Q: Which surface of the target does this minibinder cover? The target is a non-homologous end-joining DNA ligase from Burkholderiales, possibly one domain of it.

Target: MALPGVAAELPPSLKPQLASLVDGVPRHGEDWLYEVKFDGYRMLARVEGSRVQMFTRNGHDWSSKVPHLVTSIQQLNIPSAWIDGEIVVLADNGVPSFQALQNAFDGKRTSNIIFYAFDLPFVAGRDIRGEPLHLRRELLSQLLATRQDDHIRFSEAFCAAPSDLIASACRMGLEGIMAKRQSARYVSSRTDDWVKIKCAQRQEFVIVGYTAPKGGARWLWRAIAGRT

Starting binder: SKKEEIKRMLEKIIEEGSPSLAVFLKMFLEPGMYLLRRAKSEEKERRIKKGMIENLRAFEPKNEKDRKLVEEFIRILES

The predicted pose of the binder on its target:
Amino acid sequence: MALPGVAAELPPSLKPQLASLVDGVPRHGEDWLYEVKFDGYRMLARVEGSRVQMFTRNGHDWSSKVPHLVTSIQQLNIPSAWIDGEIVVLADNGVPSFQALQNAFDGKRTSNIIFYAFDLPFVAGRDIRGEPLHLRRELLSQLLATRQDDHIRFSEAFCAAPSDLIASACRMGLEGIMAKRQSARYVSSRTDDWVKIKCAQRQEFVIVGYTAPKGGARWLWRAIAGRT
Amino acid sequence: SKKEEIKRMLEKIIEEGSPSLAVFLKMFLEPGMYLLRRAKSEEKERRIKKGMIENLRAFEPKNEKDRKLVEEFIRILES
């Protein structure tokens, strides 16, 4: 059996792949997998033996701010890797809360921060960015399954995007959904292979009269919510 | 135990529910299970269970089997 990817030294830095914003679910839905769009901070873990570093999207080393995540990743005993994910704080209903994450950093009380991992560009001395996303995710899932940990979680996905499931996520208060092409390579840029679909929050405005522009700007405000 | 009853209900949904319900469970209810494992008081447990119930009600079942499974899970969480 051939090993995935190509032999490579673990680079000292890695720019993350970025998603494009789109208005709706991509065509050819079987080509895509779907994940929760986490409302938090992008975080890239560099693992080289017992040395674990946590980098922001812009390459700033935040390891000292999240020491429990460093410890948890060390305990996975990965010889080398770059792991791509998002850090979040969960509200009591299990939904990521960006405000709670900000409060955790502001108060320097970060032990409840969870790392949701969703990609694996490098592993065990190999560059696997050229492998399809579904293979990189399978390897990541296997890596994370070697040890149960409360702070390091795999971002679960589904391969069909029924509109009802997305609507349910939006009713729960999630920010949105990520769609990722299952065959995509990992590229350190913004691509159309990863897209974000934000939840559209329909609110009835107090003002309904915006369809009557001849009468002025106040045509919507009767019987509509406080947004104008 | 209650945790064992919840665990059995999760397994039942994975086996008997639609793919949509199974994915909903894995993506949206498993964080609630994580929070329950870490809860240190009855008050915290009650808040987390309330959140899980609200999430279950956000799921729109498309068939009678899924609707019954969701209702059964809600009853377990409320008991």

A: It covers a largely hydrophobic patch where a helix meets strands and loops, with charged residues around the rim. The binder's second and third helices make most of the contact. All structures and binding effects here are computed, not measured, and may be mistaken.

Q: Binder E45, in the third helix, has no steady target contact. Does E45A reduce binding?

A: No, predicted binding holds. Alanine makes no contact either, which probably explains the tolerance, although binder E30 gains a salt bridge to target R153. The starting design remains the baseline.

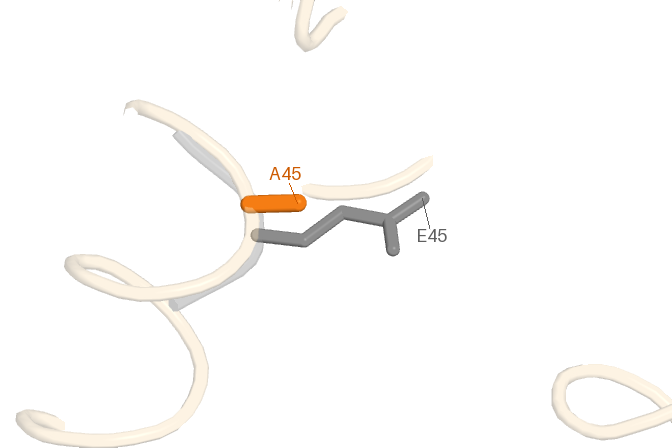
E45A, with the old side chain gray and the new orange; target residues, blue in close-ups, are too distant to appear. Each close-up shows one of several predicted models, with close polar atoms joined by dashes; the discussion ignores those that don't recur across predictions.

Q: Binder Y34, in the second helix, rests against target L90, I114 and D150 and hydrogen-bonds to the D150 backbone. Quick sanity check on Y34K: gain, loss, or wash?

A: A large predicted loss. The candidate has no reliable pose, but a flexible, charged lysine is plausibly a poor substitute for a ring covering hydrophobic side chains.

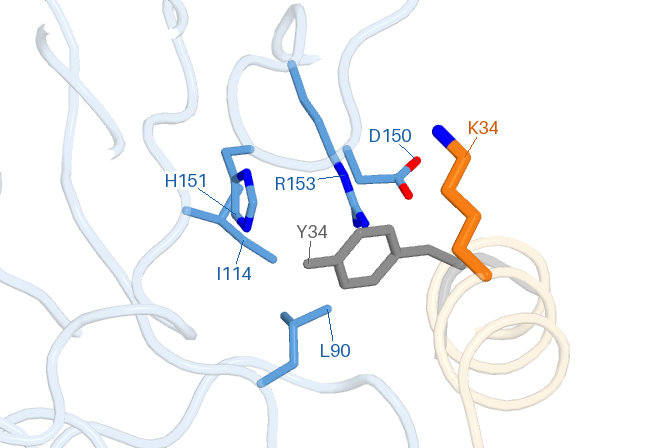
Y34K with target L90, I114, D150, H151 and R153.

Q: Binder R37 pairs with target D150 near the like-charged R153, while I48 and F59 graze target D92 and S168, respectively. Explain what R37A+I48A+F59L does to binding.

A: It impairs predicted binding. A37 and L59 have no steady contact, while A48 still grazes target D92. The pose shifts, and binder R38 and K44 lose their bonds to target N112 and D92. Lost polar contacts may be responsible, but no swap is isolated.

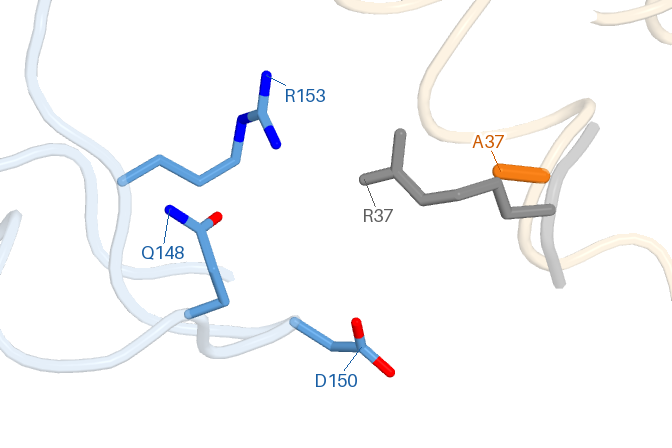
R37A with target Q148, D150 and R153.

Q: Binder P31 sits against target G94. Would you expect P31V to help engagement?

A: No, it should hinder engagement. No dependable pose emerges to show why; perhaps compact proline fits against that target loop better than branched valine.

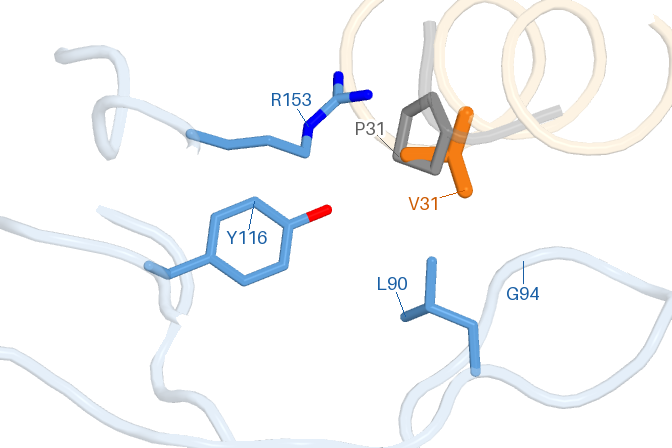
P31V with target L90, G94, Y116 and R153.

Q: Binder E30 brushes target R153, Y34 covers target L90, I114 and D150, and F59 skims target S168. Does the E30W+Y34F+F59Y candidate hold on more tightly?

A: Seemingly not; its predicted grip loosens. W30 meets target I114 and R153, and Y59 has no steady partner. F34 gains target H151 but loses L90 and the backbone hydrogen bond. The missing hydroxyl could matter, as could tryptophan's bulk.

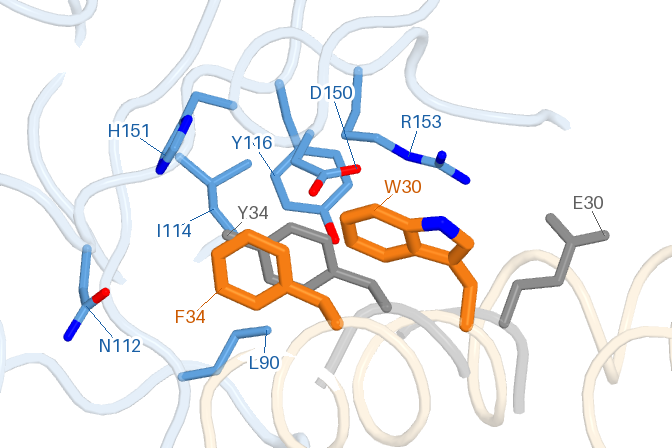
E30W+Y34F with target L90, I114, D150, H151 and R153.

Q: Binder E30 lies by target R153, and R37 and K62 form salt bridges with target D150 and D164. Does E30Q+R37K+K62D reduce binding?

A: No, modelled binding holds, and the baseline stays. Q30 still brushes target R153, and K37 keeps the D150 bridge without crowding R153's positive charge. D62 loses its partner, so that bridge seems either dispensable or offset by other changes.

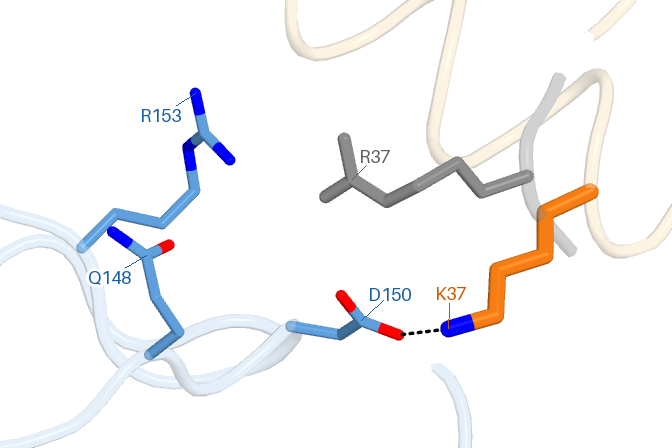
R37K with target Q148, D150 and R153.

Q: Binder G32, in the second helix, has no lasting target contact. Is G32T a gain, loss, or wash?

A: A large predicted gain, and this candidate becomes the baseline. T32 lies against target N93, and binder E30 gains a salt bridge to target R153. Threonine probably fills space beside the target loop that glycine leaves empty, and may also restrain the backbone.

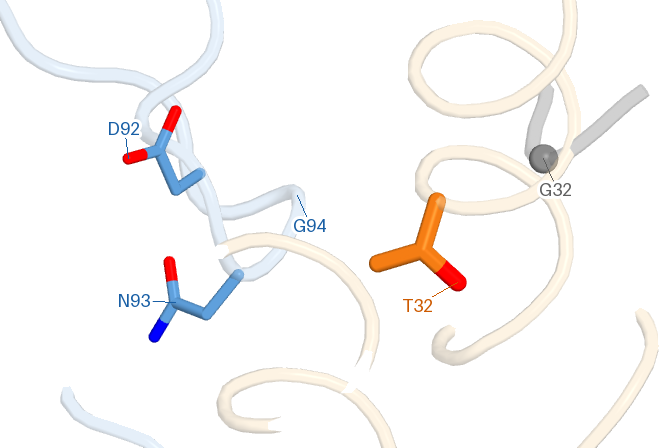
G32T with target D92, N93 and G94.

Q: Binder S20 grazes target L165, R37 is near target R153, and R47 and E60 bridge to target D92 and R171. Explain what S20V+R37F+R47Q+E60Y does to binding.

A: It greatly impairs predicted binding. In a shifted pose, V20 meets target F158 and D164, F37 has no steady contact, Q47 hardly reaches target D92, and Y60 leans on target R171. Losing the salt bridges is a plausible cause, though the swaps cannot be separated.

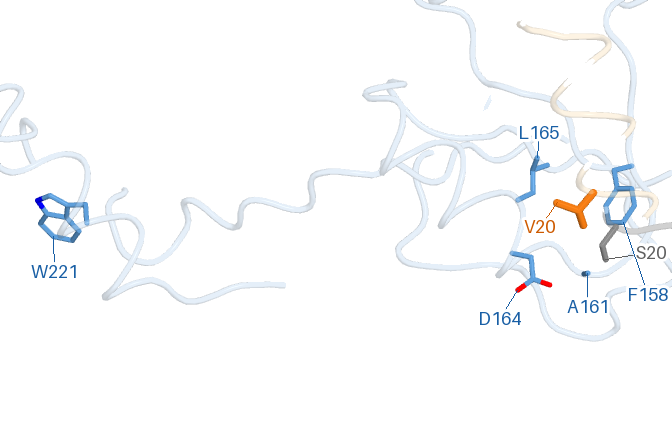
S20V with target F158, D164 and L165.

Q: Binder I6 and L25 have no steady target contact, and S20 only skims target L165. Would you expect I6V+S20L+L25M to help?

A: No, predicted engagement seems unaffected, so the baseline stays. L20 settles against target L165, while V6 and M25 stay off the target. Losses elsewhere, including binder E30's bridge to target R153, may cancel the added packing.

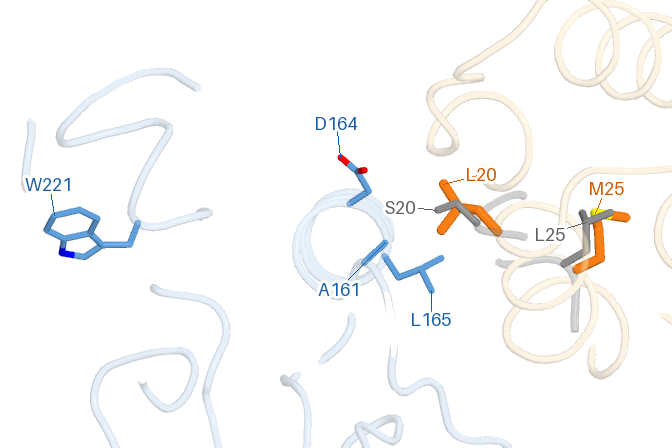
S20L+L25M with target A161, D164, L165 and W221.

Q: Binder V23 touches target F158 and L165, and R38 bonds with target N112 and D150. Binder K26 grazes target E156, and F59 grazes target L165, S168 and R171. Does V23A+K26R+R38V+F59Q hold on more tightly?

A: Seemingly not; its modelled grip loosens. A23 keeps only target F158, which R26 also meets, and Q59 hydrogen-bonds to target S168. V38 cannot make arginine's polar bonds. The losses at binder positions 23 and 38 may outweigh the additions.

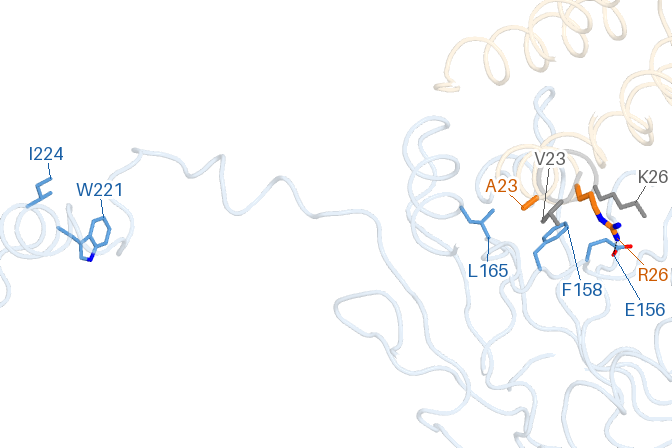
V23A+K26R with target E156, F158 and L165.

Q: Binder S20 just reaches target L165, while I53 and E54, in the third helix, lack steady target contacts. Does S20L+I53A+E54N reduce binding?

A: No, it increases predicted binding, and all these swaps enter the baseline. L20 presses against target D164 and L165, while A53 and N54 stay off the target. Leucine's reach may help, but its earlier wash suggests that the accompanying swaps matter.

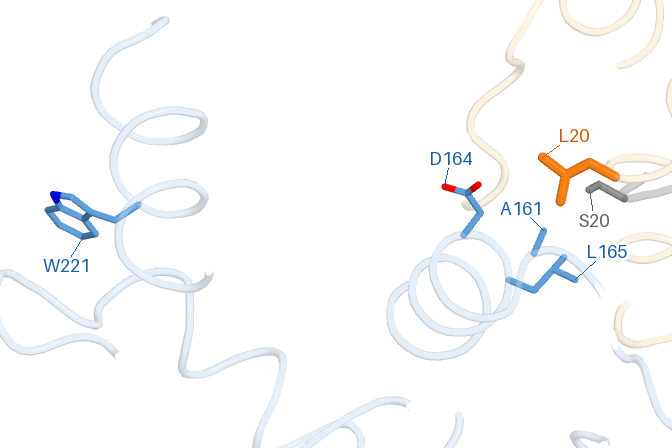
S20L with target A161, D164, L165 and W221.

Q: Binder L20 now rests on target D164 and L165. Quick check on L20S: gain, loss, or wash?

A: A large predicted loss, so leucine stays. Serine makes no steady contact, and binder T32 loses target N93. This lone swap suggests that leucine's packing against the target helix matters in this baseline.

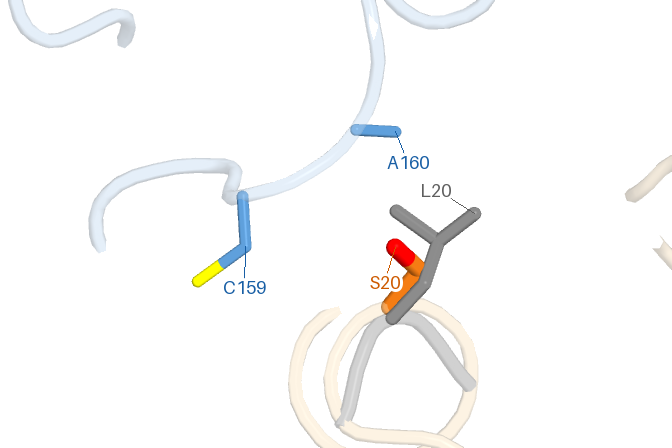
L20S, with the old binder laid onto the new pose, beside target C159 and A160.

Q: Binder Y34 lies on target I114 and D150, and R47 and K62 bridge to target D92 and D164. Explain what Y34V+R47K+K62E does to binding.

A: It severely impairs computed binding. K47 keeps its bridge, but V34 loses target I114, and E62 has no partner. Since an acid at binder position 62 is tolerated in an earlier candidate, the missing ring is the likeliest cause, though it is not isolated.

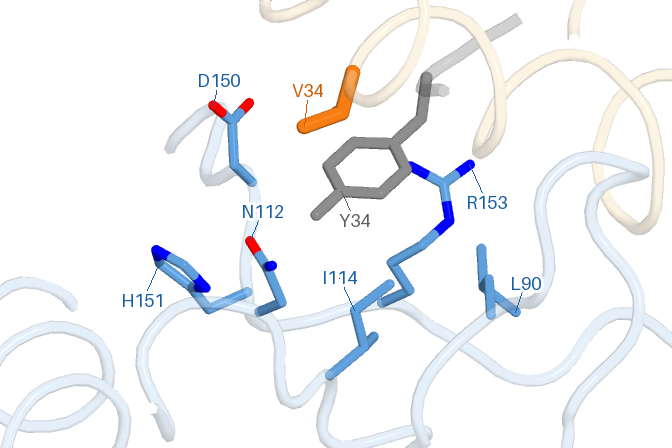
Y34V with target L90, I114, D150 and R153.

Q: Binder F24 contacts target S168 and M172, while E45 and K49 have no steady target partners. Would you expect F24M+E45A+K49R to help?

A: No, it should hinder engagement. M24 adds target A169, and A45 and R49 stay off the target. Binder V23 loses target L165, and F28 trades target V36 for V95, so rearranged packing may be the cost.

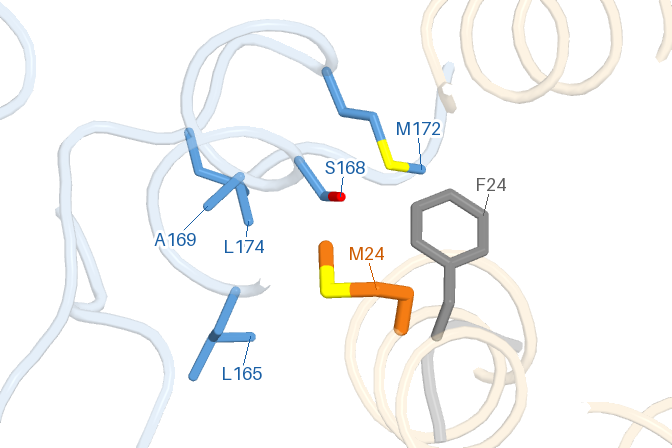
F24M with target L165, S168, A169, M172 and L174.

Q: Binder I6 and L10, in the first helix, lack steady target contacts, as does L25, while F24 touches target S168 and M172. Does I6V+L10F+F24M+L25M hold on more tightly?

A: Seemingly yes; predicted binding improves, making this the baseline. M24 again meets target S168, A169 and M172, M25 grazes M172, and binder L20 and V23 gain target P162. V6 and F10 stay off the target. Because F24M also appears in a losing candidate, the combination probably matters, perhaps through repacking within the binder.

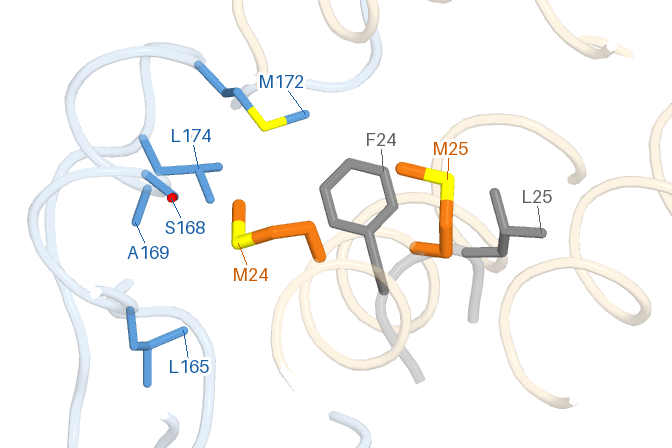
F24M+L25M with target L165, S168, A169, M172 and L174.

Q: Which design comes out best overall?

A: The one carrying I6V+L10F+S20L+F24M+L25M+G32T+I53A+E54N. It is predicted to bind far better than the start, with a confidently modelled interface.

Its sequence: SKKEEVKRMFEKIIEEGSPLLAVMMKMFLEPTMYLLRRAKSEEKERRIKKGMANNLRAFEPKNEKDRKLVEEFIRILES

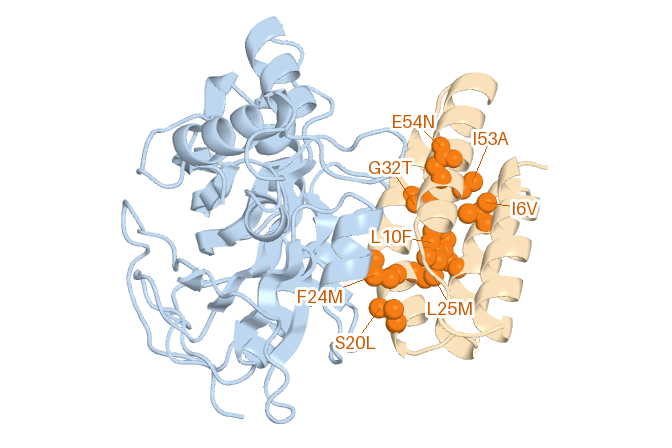
The final complex, target pale blue and binder pale orange, with side chains that differ from the start as orange spheres.

Q: What does this target want from a binder?

A: The predictions favor a hydrophobic face on the binder's second helix. L20, V23, M24, M27 and F28 cover the target patch around F158, P162, M172 and L174, although the benefits of leucine at 20 and methionine at 24 seem to depend on context. Further along, they favor binder P31 against target G94, threonine rather than glycine at 32, and Y34 across target L90, I114 and D150.

Around the rim, the favored design offers complementary polar groups: binder E30 to target R153, R38 to target N112, K44 and R47 to target D92, and E60 to target R171. Binder K62's bridge to target D164 looks more negotiable.

The predictions argue against lysine at binder position 34, valine at 31, and a return to serine at 20. Less certainly, since the swaps come in groups, they also discourage other replacements for Y34, shrinking V23, and stripping the charges from R37, R38, R47 or E60.